Scientist: The target is a helix-turn-helix protein from Nitratireductor basaltis. The site, addressed by an antibody Fv, spans helices and loops in its C-terminal half.

Target: MKLKQYLETTGTSQATLADALRISQAAISRYVRGERFPDRNMILKIQRATKGKVKPRDWFEEEGEAA

Starting antibody: VH: QVQLVQSGAEVKKPGSSVKVSCKASGGISKYLIISWVRQAPGQGLEWMGWILIKYGTANYAQKFQGRVIITADESSNTAYMELNSLKSEDTAVYYCAKDYLILNDGEYGYVTLVLDIWGQGTMVTVSS VL: DIVLTQTPLSLPVSLGDQASISCRSSQSFVDSDRIHSFHWYLQKPGQSPKLLIYKVSNRASGVPDRFSGSGSGTDFTLKISRVEAEDLGVYFCSQSEYLSTITFGAGTKLELK

Predicted starting complex, target first:
């Protein structure tokens, strides 16, 4: 599920997730608003911290078929 | 259709740097990802890294970490690859390629990157 | 690190022959996500590489049906049912790890006898 949806459905605060990831709450807010895109390592950390609910694919949208 | 046009061939001395450009045009998607791949004369393909143009988020092959800098200009849909501290072994054709994103339905929700459209290549020759 | 081993490195053929190219991954895949990450590229003489097969067996747009891909685990195969002159060149297998690395095999040169 998308990160925003995860926080809403689980009742997890941005501060709680930020503390678990050892990053600022402002950084989590930017990820939620789509103002920042996490690198590979952060995507994996978020997946682990959300117990697999926010997956790497949840940061992207589907494209058309390969050319 | 997306097309990728690269900057022209370059001749460099050992110890210098090179910056190759790759301009995307045509039907560009929201998540434009450009990879850089090199091919030394008579050799195979070697992936160097990719960049998500919109955000400037880049990921590098371990071999090139610390020597390559991949950047982007979103307004012109252009990616750049800069390789520092050049050696004769860096003589190669440098390709840019557009990544096509495949969202896997597997347990981990991984994303597969496939290089579906390639630039014409840029020859970089490093010689004293 | 994943190593892809292609065999043969050179494959001399006559036009109309069936051709088969093998690629072995150094790492066995244990989940469905990684099985979908195996691809084939063709580089014709003097040209950039182009996508041929993606996700093991899917032909890219415009690729004739005489090309087929198969495989599982560590072993993957590209077959050409009847080689034509336009098929000559170097074939690379590739494995992409999600969001991170793309690995290529050393290539197989398909050439006339």
């Amino acid at each position: 599920m998308k990160l925003k949806q995860y926080l809403e459905t689980t009742g997890t605060s941005q501060a709680t997730l930020a503390d678990a990831l050892r990053i600022s709450q402002a950084a989590i807010s930017r990820y939620v608003r789509g103002e920042r895109f996490p690198d590979r390592n952060m995507i994996l950390k978020i997946q682990r911290a959300t117990k697999g609910k926010v997956k790497p694919r949840d940061w992207f949208e589907e494209e058309g078929e390969a050319a | 259709q997306v097309q990728l046009v690269q900057s022209g061939a370059e001749v460099k001395k050992p110890g210098s740097s090179v910056k190759v450009s790759c301009k995307a045009s045509g039907g560009i998607s929201k998540y434009l990802i450009i990879s850089w791949v090199r091919q030394a004369p008579g050799q195979g393909l070697e992936w160097m890294g990719w960049i998500l143009i919109k955000y400037g988020t880049a990921n590098y092959a371990q071999k090139f970490q610390g020597r390559v800098i991949i950047t982007a200009d979103e307004s012109s849909n252009t990616a750049y690859m800069e390789l520092n501290s050049l050696k004769s072994e860096d003589t190669a054709v440098y390709y840019c390629a557009k990544d096509y994103l495949i969202l896997n339905d597997g347990e981990y929700g991984y994303v597969t990157l496939v290089l579906d459209i390639w630039g014409q290549g840029t020859m970089v020759t490093v010689s004293s | 690190d994943i190593v892809l081993t292609q065999t043969p490195l050179s494959l001399p053929v006559s036009l109309g022959d069936q051709a088969s190219i093998s690629c072995r991954s150094s790492q066995s895949f244990v989940d469905s996500d990684r099985i979908h990450s195996f691809h084939w590229y063709l580089q014709k003489p003097g040209q950039s590489p182009k996508l041929l097969i993606y996700k093991v067996s899917n032909r890219a747009s415009g690729v004739p049906d005489r090309f087929s891909g198969s495989g599982s685990g560590t072993d993957f195969t590209l077959k050409i049912s009847r080689v034509e002159a336009e098929d000559l060149g170097v074939y690379f297998c590739s494995q992409s790890e999600y969001l991170s690395t793309i690995t290529f095999g050393a290539g197989t040169k398909l050439e006339l006898k």

Colleague: The structures and outcomes are all predictions, with no binding measurements behind them. Numbering is sequential along each chain, and each trial is compared with the template, the best design so far.

Scientist: What is the expected effect of heavy-chain Y55F/E107P with light-chain L99I?

Colleague: They should enhance binding, and they enter the template. Heavy-chain F55 in CDR-H2 loses tyrosine's hydrogen bond to target G34 but still lies against E35, R36 and F37. Heavy-chain P107 keeps the backbone bond to target K55 and may stiffen CDR-H3. In CDR-L3, I99 trades target F60 for R40, retaining I43. No single substitution can take the credit.

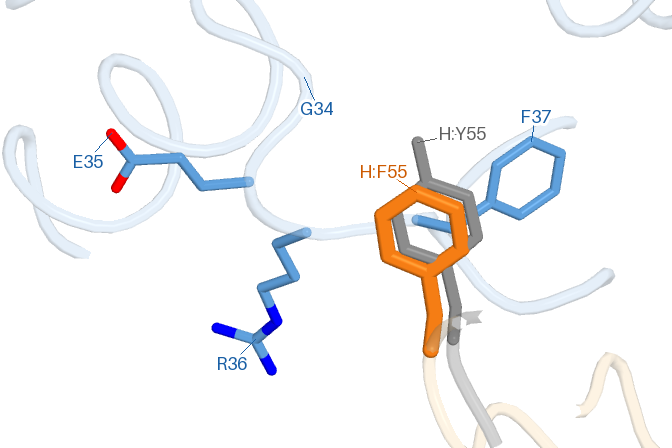
Heavy-chain Y55F beside target G34 to F37, with the old side chain gray, the new orange and the target blue. Dashes in these pictures mark polar contacts in a single prediction; the text goes by what most predictions agree on, which may be fewer bonds.

Scientist: What happens to affinity with heavy-chain L52I/T57V and light-chain S100T?

Colleague: Predicted affinity holds about steady, so the template stays. In CDR-H2, I52 still meets target F37, while V57 replaces a hydrogen bond to that residue's backbone with packing. Light-chain T100 loses serine's bond to target R40.

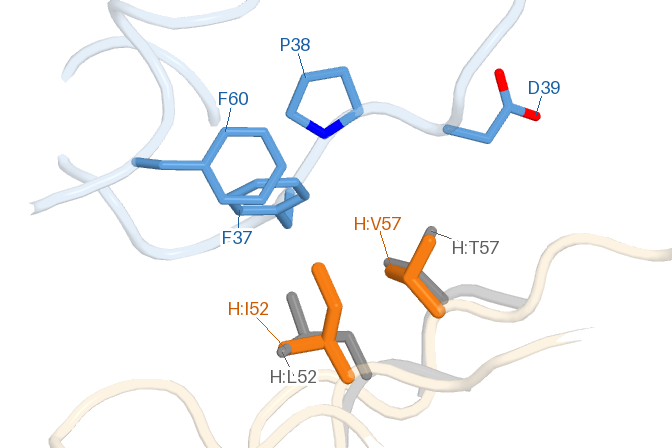
Heavy-chain L52I/T57V near target F37 and D39.

Scientist: Do heavy-chain I102K/G109S and light-chain Y98R weaken or strengthen the grip?

Colleague: They greatly weaken the predicted grip, leaving no reliable pose. In the template, heavy-chain G109 bonds backbone to backbone with target R57, perhaps leaving no room for a side chain. The other substitutions put charges where the binder touched nonpolar target A67 and L44.

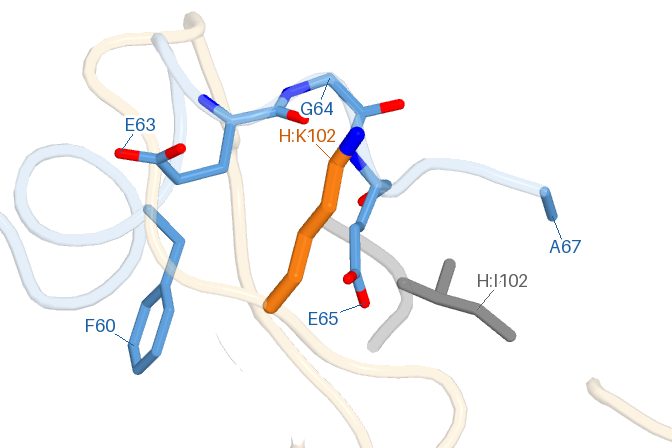
Heavy-chain I102K, overlaid on the template's pose, near target E65 and A67.

Scientist: Does heavy-chain Y100I/L103W/V111M hurt or help?

Colleague: It is predicted to hurt badly. Within CDR-H3, I100 loses target A66, and W103 keeps target R57 but loses F60 and E61, suggesting that tryptophan fits poorly. Heavy-chain M111 preserves valine's contacts.

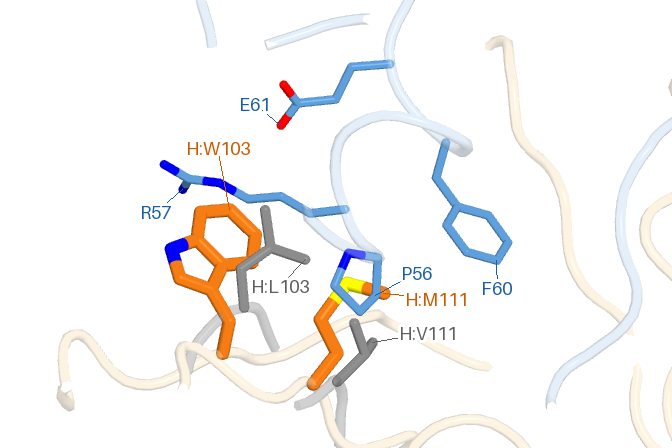
Heavy-chain L103W/V111M near target R57 and F60, with the old binder overlaid on the new pose.

Scientist: True or false: heavy-chain Y31K/L101G/D105T binds less well than the template.

Colleague: True, far less well in the prediction. Heavy-chain G101 has no side chain to cover target F60, and neutral T105 cannot keep the salt bridge to target R57. K31 in CDR-H1 gains a bond to the backbone of target W59, but the pose shifts.

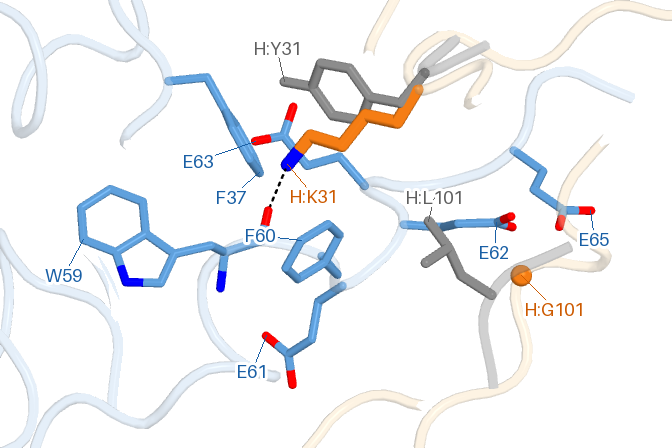
Heavy-chain Y31K/L101G near target W59 and F60.

Scientist: What should heavy-chain S29L/I102V/V111H do to binding?

Colleague: It is expected to diminish it sharply. No dependable pose emerges, so the cause is uncertain. Heavy-chain S29 had no stable contact and I102 touched target A67, whereas heavy-chain V111 sat against target P56, R57 and F60, a spot that may reject a larger, polar ring.

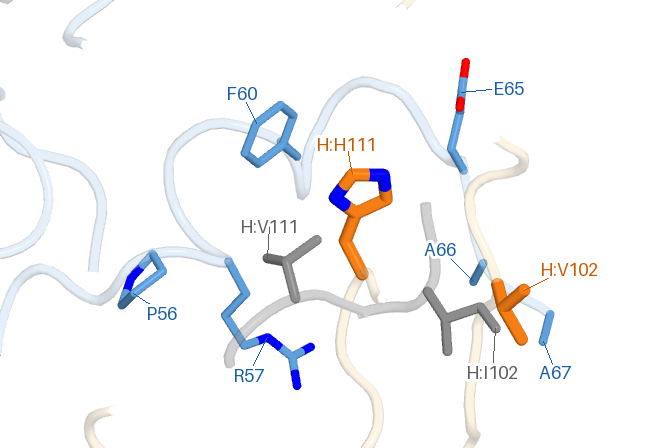
Heavy-chain I102V/V111H, overlaid on the template's pose, near target P56, R57, F60 and A67.

Scientist: How does affinity respond to heavy-chain Y31F/N104G with light-chain Y98H?

Colleague: Computed affinity is about level, and the template stays. Heavy-chain F31 gains packing against target F37 and F60, and heavy-chain G104 keeps the backbone bond to target R57. Light-chain H98 only grazes target L44, where tyrosine packed, so gains and losses may cancel.

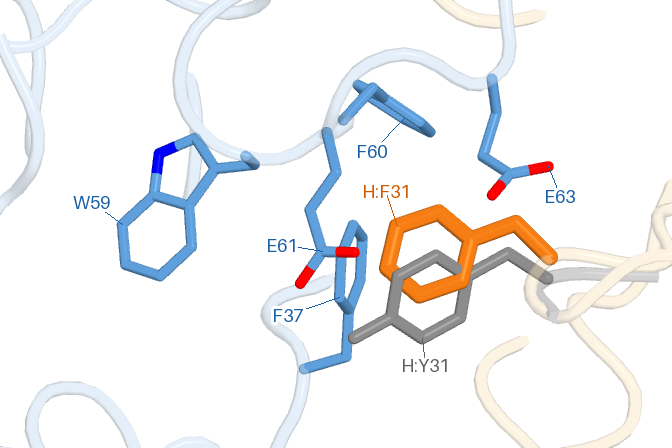
Heavy-chain Y31F near target F37, F60 and E63.

Scientist: Is the grip stronger or weaker with heavy-chain Y31I/I102D and light-chain Y98F?

Colleague: Weaker, as modelled, although heavy-chain I31 reaches target F60 and light-chain F98 adds target R40 and P56. Heavy-chain D102 loses target A67, and its charge may be unwelcome near the target's acidic tail.

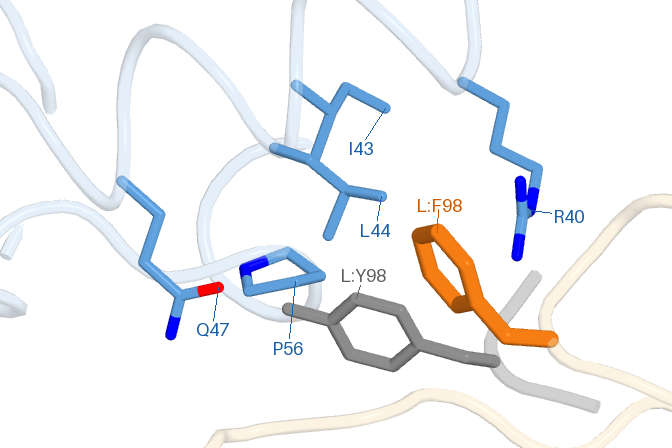
Light-chain Y98F near target R40, L44 and P56.

Scientist: Say whether heavy-chain T57Q/L101Y/I102S hurts or helps.

Colleague: It hurts predicted binding severely, with no trustworthy pose to explain why. The original residues touched target F37, D39, F60 and A67. The larger glutamine and tyrosine might crowd that surface.

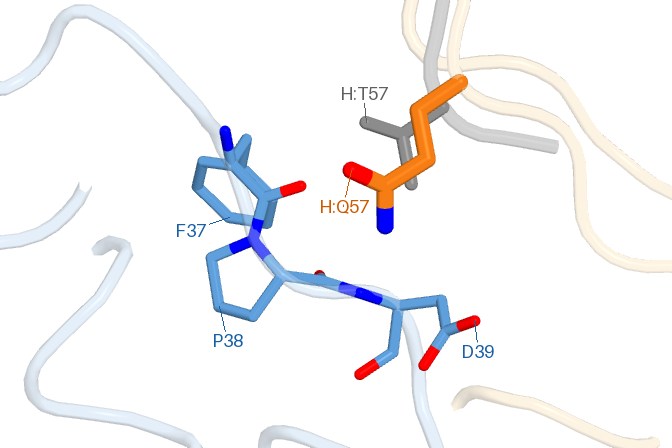
Heavy-chain T57Q, overlaid on the template's pose, near target F37, P38 and D39.

Scientist: True or false: heavy-chain T57V/A58T/L101H binds less well than the template.

Colleague: False; it is predicted to bind better and becomes the template. Heavy-chain H101 keeps leucine's contact with target F60 and adds hydrogen bonds to target E63 and the E61 backbone. A ring that both packs and bonds plausibly suits this boundary between aromatic and acidic residues. Heavy-chain V57 again swaps its bond to target F37 for packing, and heavy-chain T58 makes no lasting contact. Their contributions are not separated.

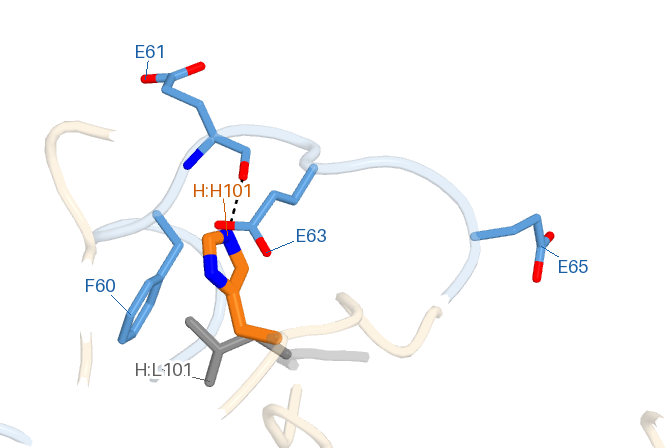
Heavy-chain L101H near target F60, E61 and E63.

Scientist: What effect is expected from heavy-chain K30R/Y31L/N104D?

Colleague: Enhanced binding is expected, and all three carry forward. In CDR-H1, L31 holds target F37 and F60 while dropping E61, and R30 just brushes target G34. Heavy-chain D104 keeps the backbone bond to target R57 and may complement its charge, though the contacts alone hardly explain the gain.

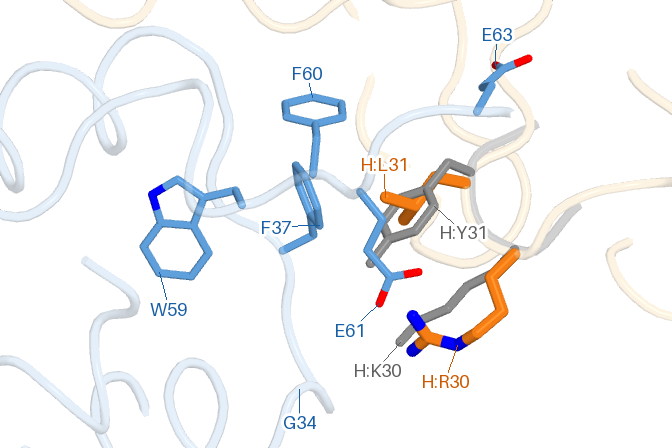
Heavy-chain K30R/Y31L near target G34, F37 and F60.

Scientist: What happens to affinity with heavy-chain L52I/I102A/T112L?

Colleague: Predicted affinity falls steeply. Heavy-chain I52 still meets target F37, and the other two positions have no stable contact before or after. The damage may be indirect: heavy-chain L103 loses target F60, and light-chain Y98 loses target F37 and P38.

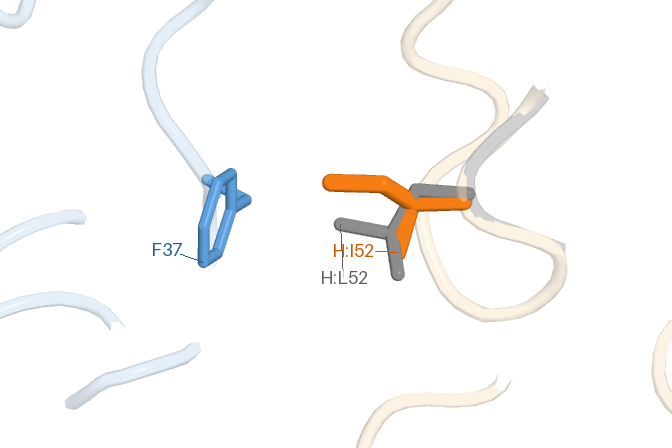
Heavy-chain L52I beside target F37.

Scientist: Do heavy-chain L31G/G109Y and light-chain Y98V tighten or loosen the grip?

Colleague: They loosen the modelled grip drastically, and no credible pose remains. Heavy-chain L31 and light-chain Y98 both covered target F37 and F60, so shrinking them probably removes packing. Tyrosine at heavy-chain 109 may also obstruct the backbone's approach to target R57.

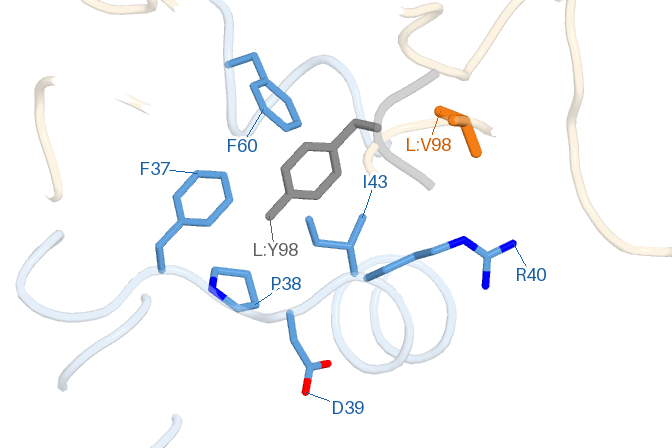
Light-chain Y98V near target F37, P38, I43 and F60.

Scientist: Does heavy-chain P107E with light-chain Y98F/I99L help or hurt?

Colleague: It hurts predicted binding. Light-chain F98, lacking the hydroxyl, loses the bond to target P38's backbone and the contact with F37, though it bonds to target R40. Light-chain L99 moves from target L44 and P56 to R40 and F60. Heavy-chain E107 keeps the backbone bond to target K55.

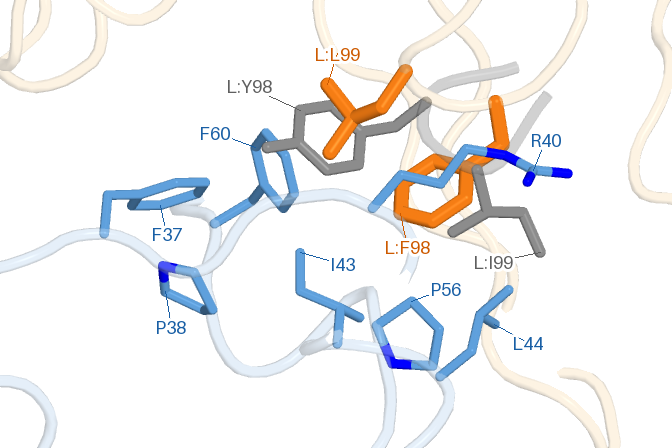
Light-chain Y98F/I99L near target P38, R40, L44 and F60.

Scientist: True or false: heavy-chain L31Y/H101L with light-chain R34G falls short of the template.

Colleague: True; computed binding is much weaker. Heavy-chain L101 still touches target F60 but loses the bonds to E61 and E63, while heavy-chain Y31 trades target F60 for E61. Light-chain position 34, in CDR-L1, has no persistent contact either way, so the two reversions seem the likelier cause.

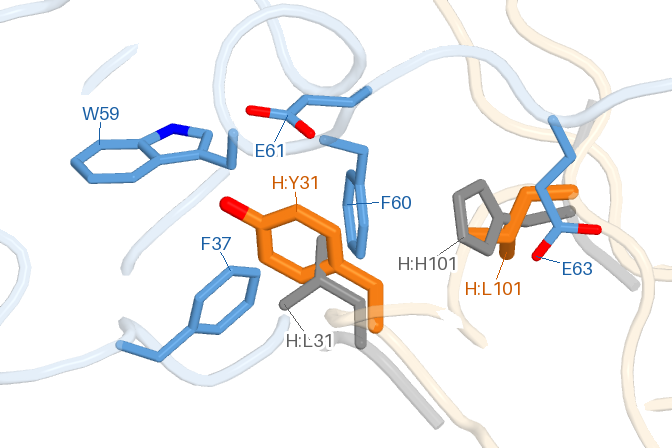
Heavy-chain L31Y/H101L near target F37, F60, E61 and E63.

Scientist: What is the expected effect of heavy-chain I33L/D104W/D105E?

Colleague: It is expected to diminish binding. Heavy-chain W104 and E105 keep the backbone bond and salt bridge to target R57, and heavy-chain L33 loses only a faint touch on target F60. The contacts leave this decline unexplained.

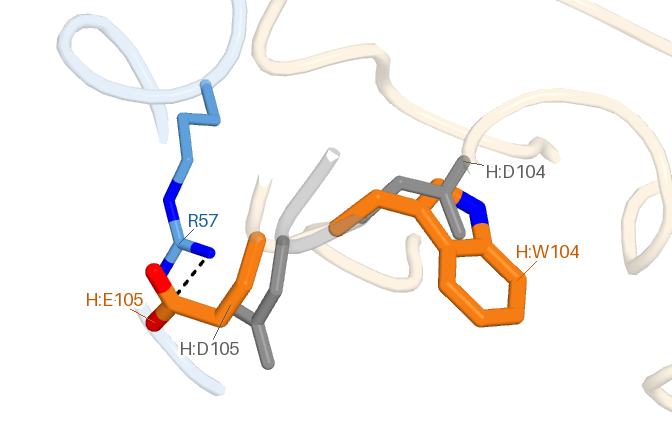
Heavy-chain D104W/D105E beside target R57.

Scientist: Which design is best overall?

Colleague: The one with heavy-chain K30R/Y31L/Y55F/T57V/A58T/L101H/N104D/E107P and light-chain L99I. It is predicted to bind far better than the start, with a confidently modelled interface.

Final antibody: VH: QVQLVQSGAEVKKPGSSVKVSCKASGGISRLLIISWVRQAPGQGLEWMGWILIKFGVTNYAQKFQGRVIITADESSNTAYMELNSLKSEDTAVYYCAKDYHILDDGPYGYVTLVLDIWGQGTMVTVSS VL: DIVLTQTPLSLPVSLGDQASISCRSSQSFVDSDRIHSFHWYLQKPGQSPKLLIYKVSNRASGVPDRFSGSGSGTDFTLKISRVEAEDLGVYFCSQSEYISTITFGAGTKLELK

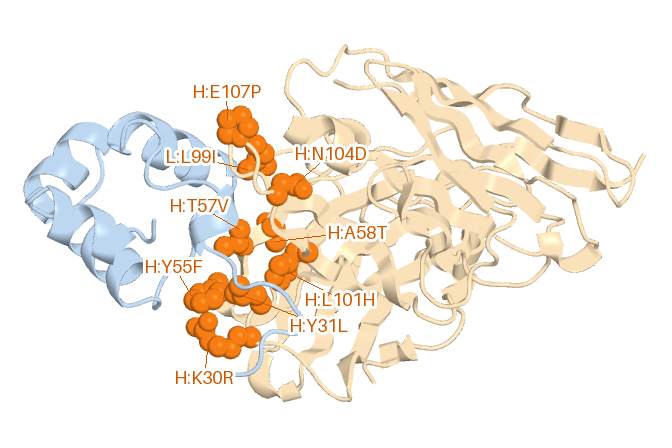
The final complex, with the target pale blue, the binder pale orange and side chains that differ from the start as orange spheres.

Scientist: What does this target want from a binder?

Colleague: The predictions favor nonpolar cover for target F37 and F60, supplied by heavy-chain L31, L52, F55, V57, L103 and V111, with light-chain I99 against target L44 and P56. At the edges they favor rings that also form hydrogen bonds: light-chain Y98 toward target P38, and heavy-chain H101 toward target E61 and E63.

Target R57 is held by an acidic side chain at heavy-chain 105 and by the backbones of heavy-chain D104 and G109. Heavy-chain P107 and Y108 add backbone bonds to target K55 and Q47.

The predictions argue against replacing glycine at heavy-chain 109, stripping side chains from heavy-chain 31 or 101, or placing tryptophan at heavy-chain 103 or histidine at 111. Every trial that altered heavy-chain I102 also fared worse, despite its sparse contacts. Since substitutions always came in groups, each of these preferences remains an inference.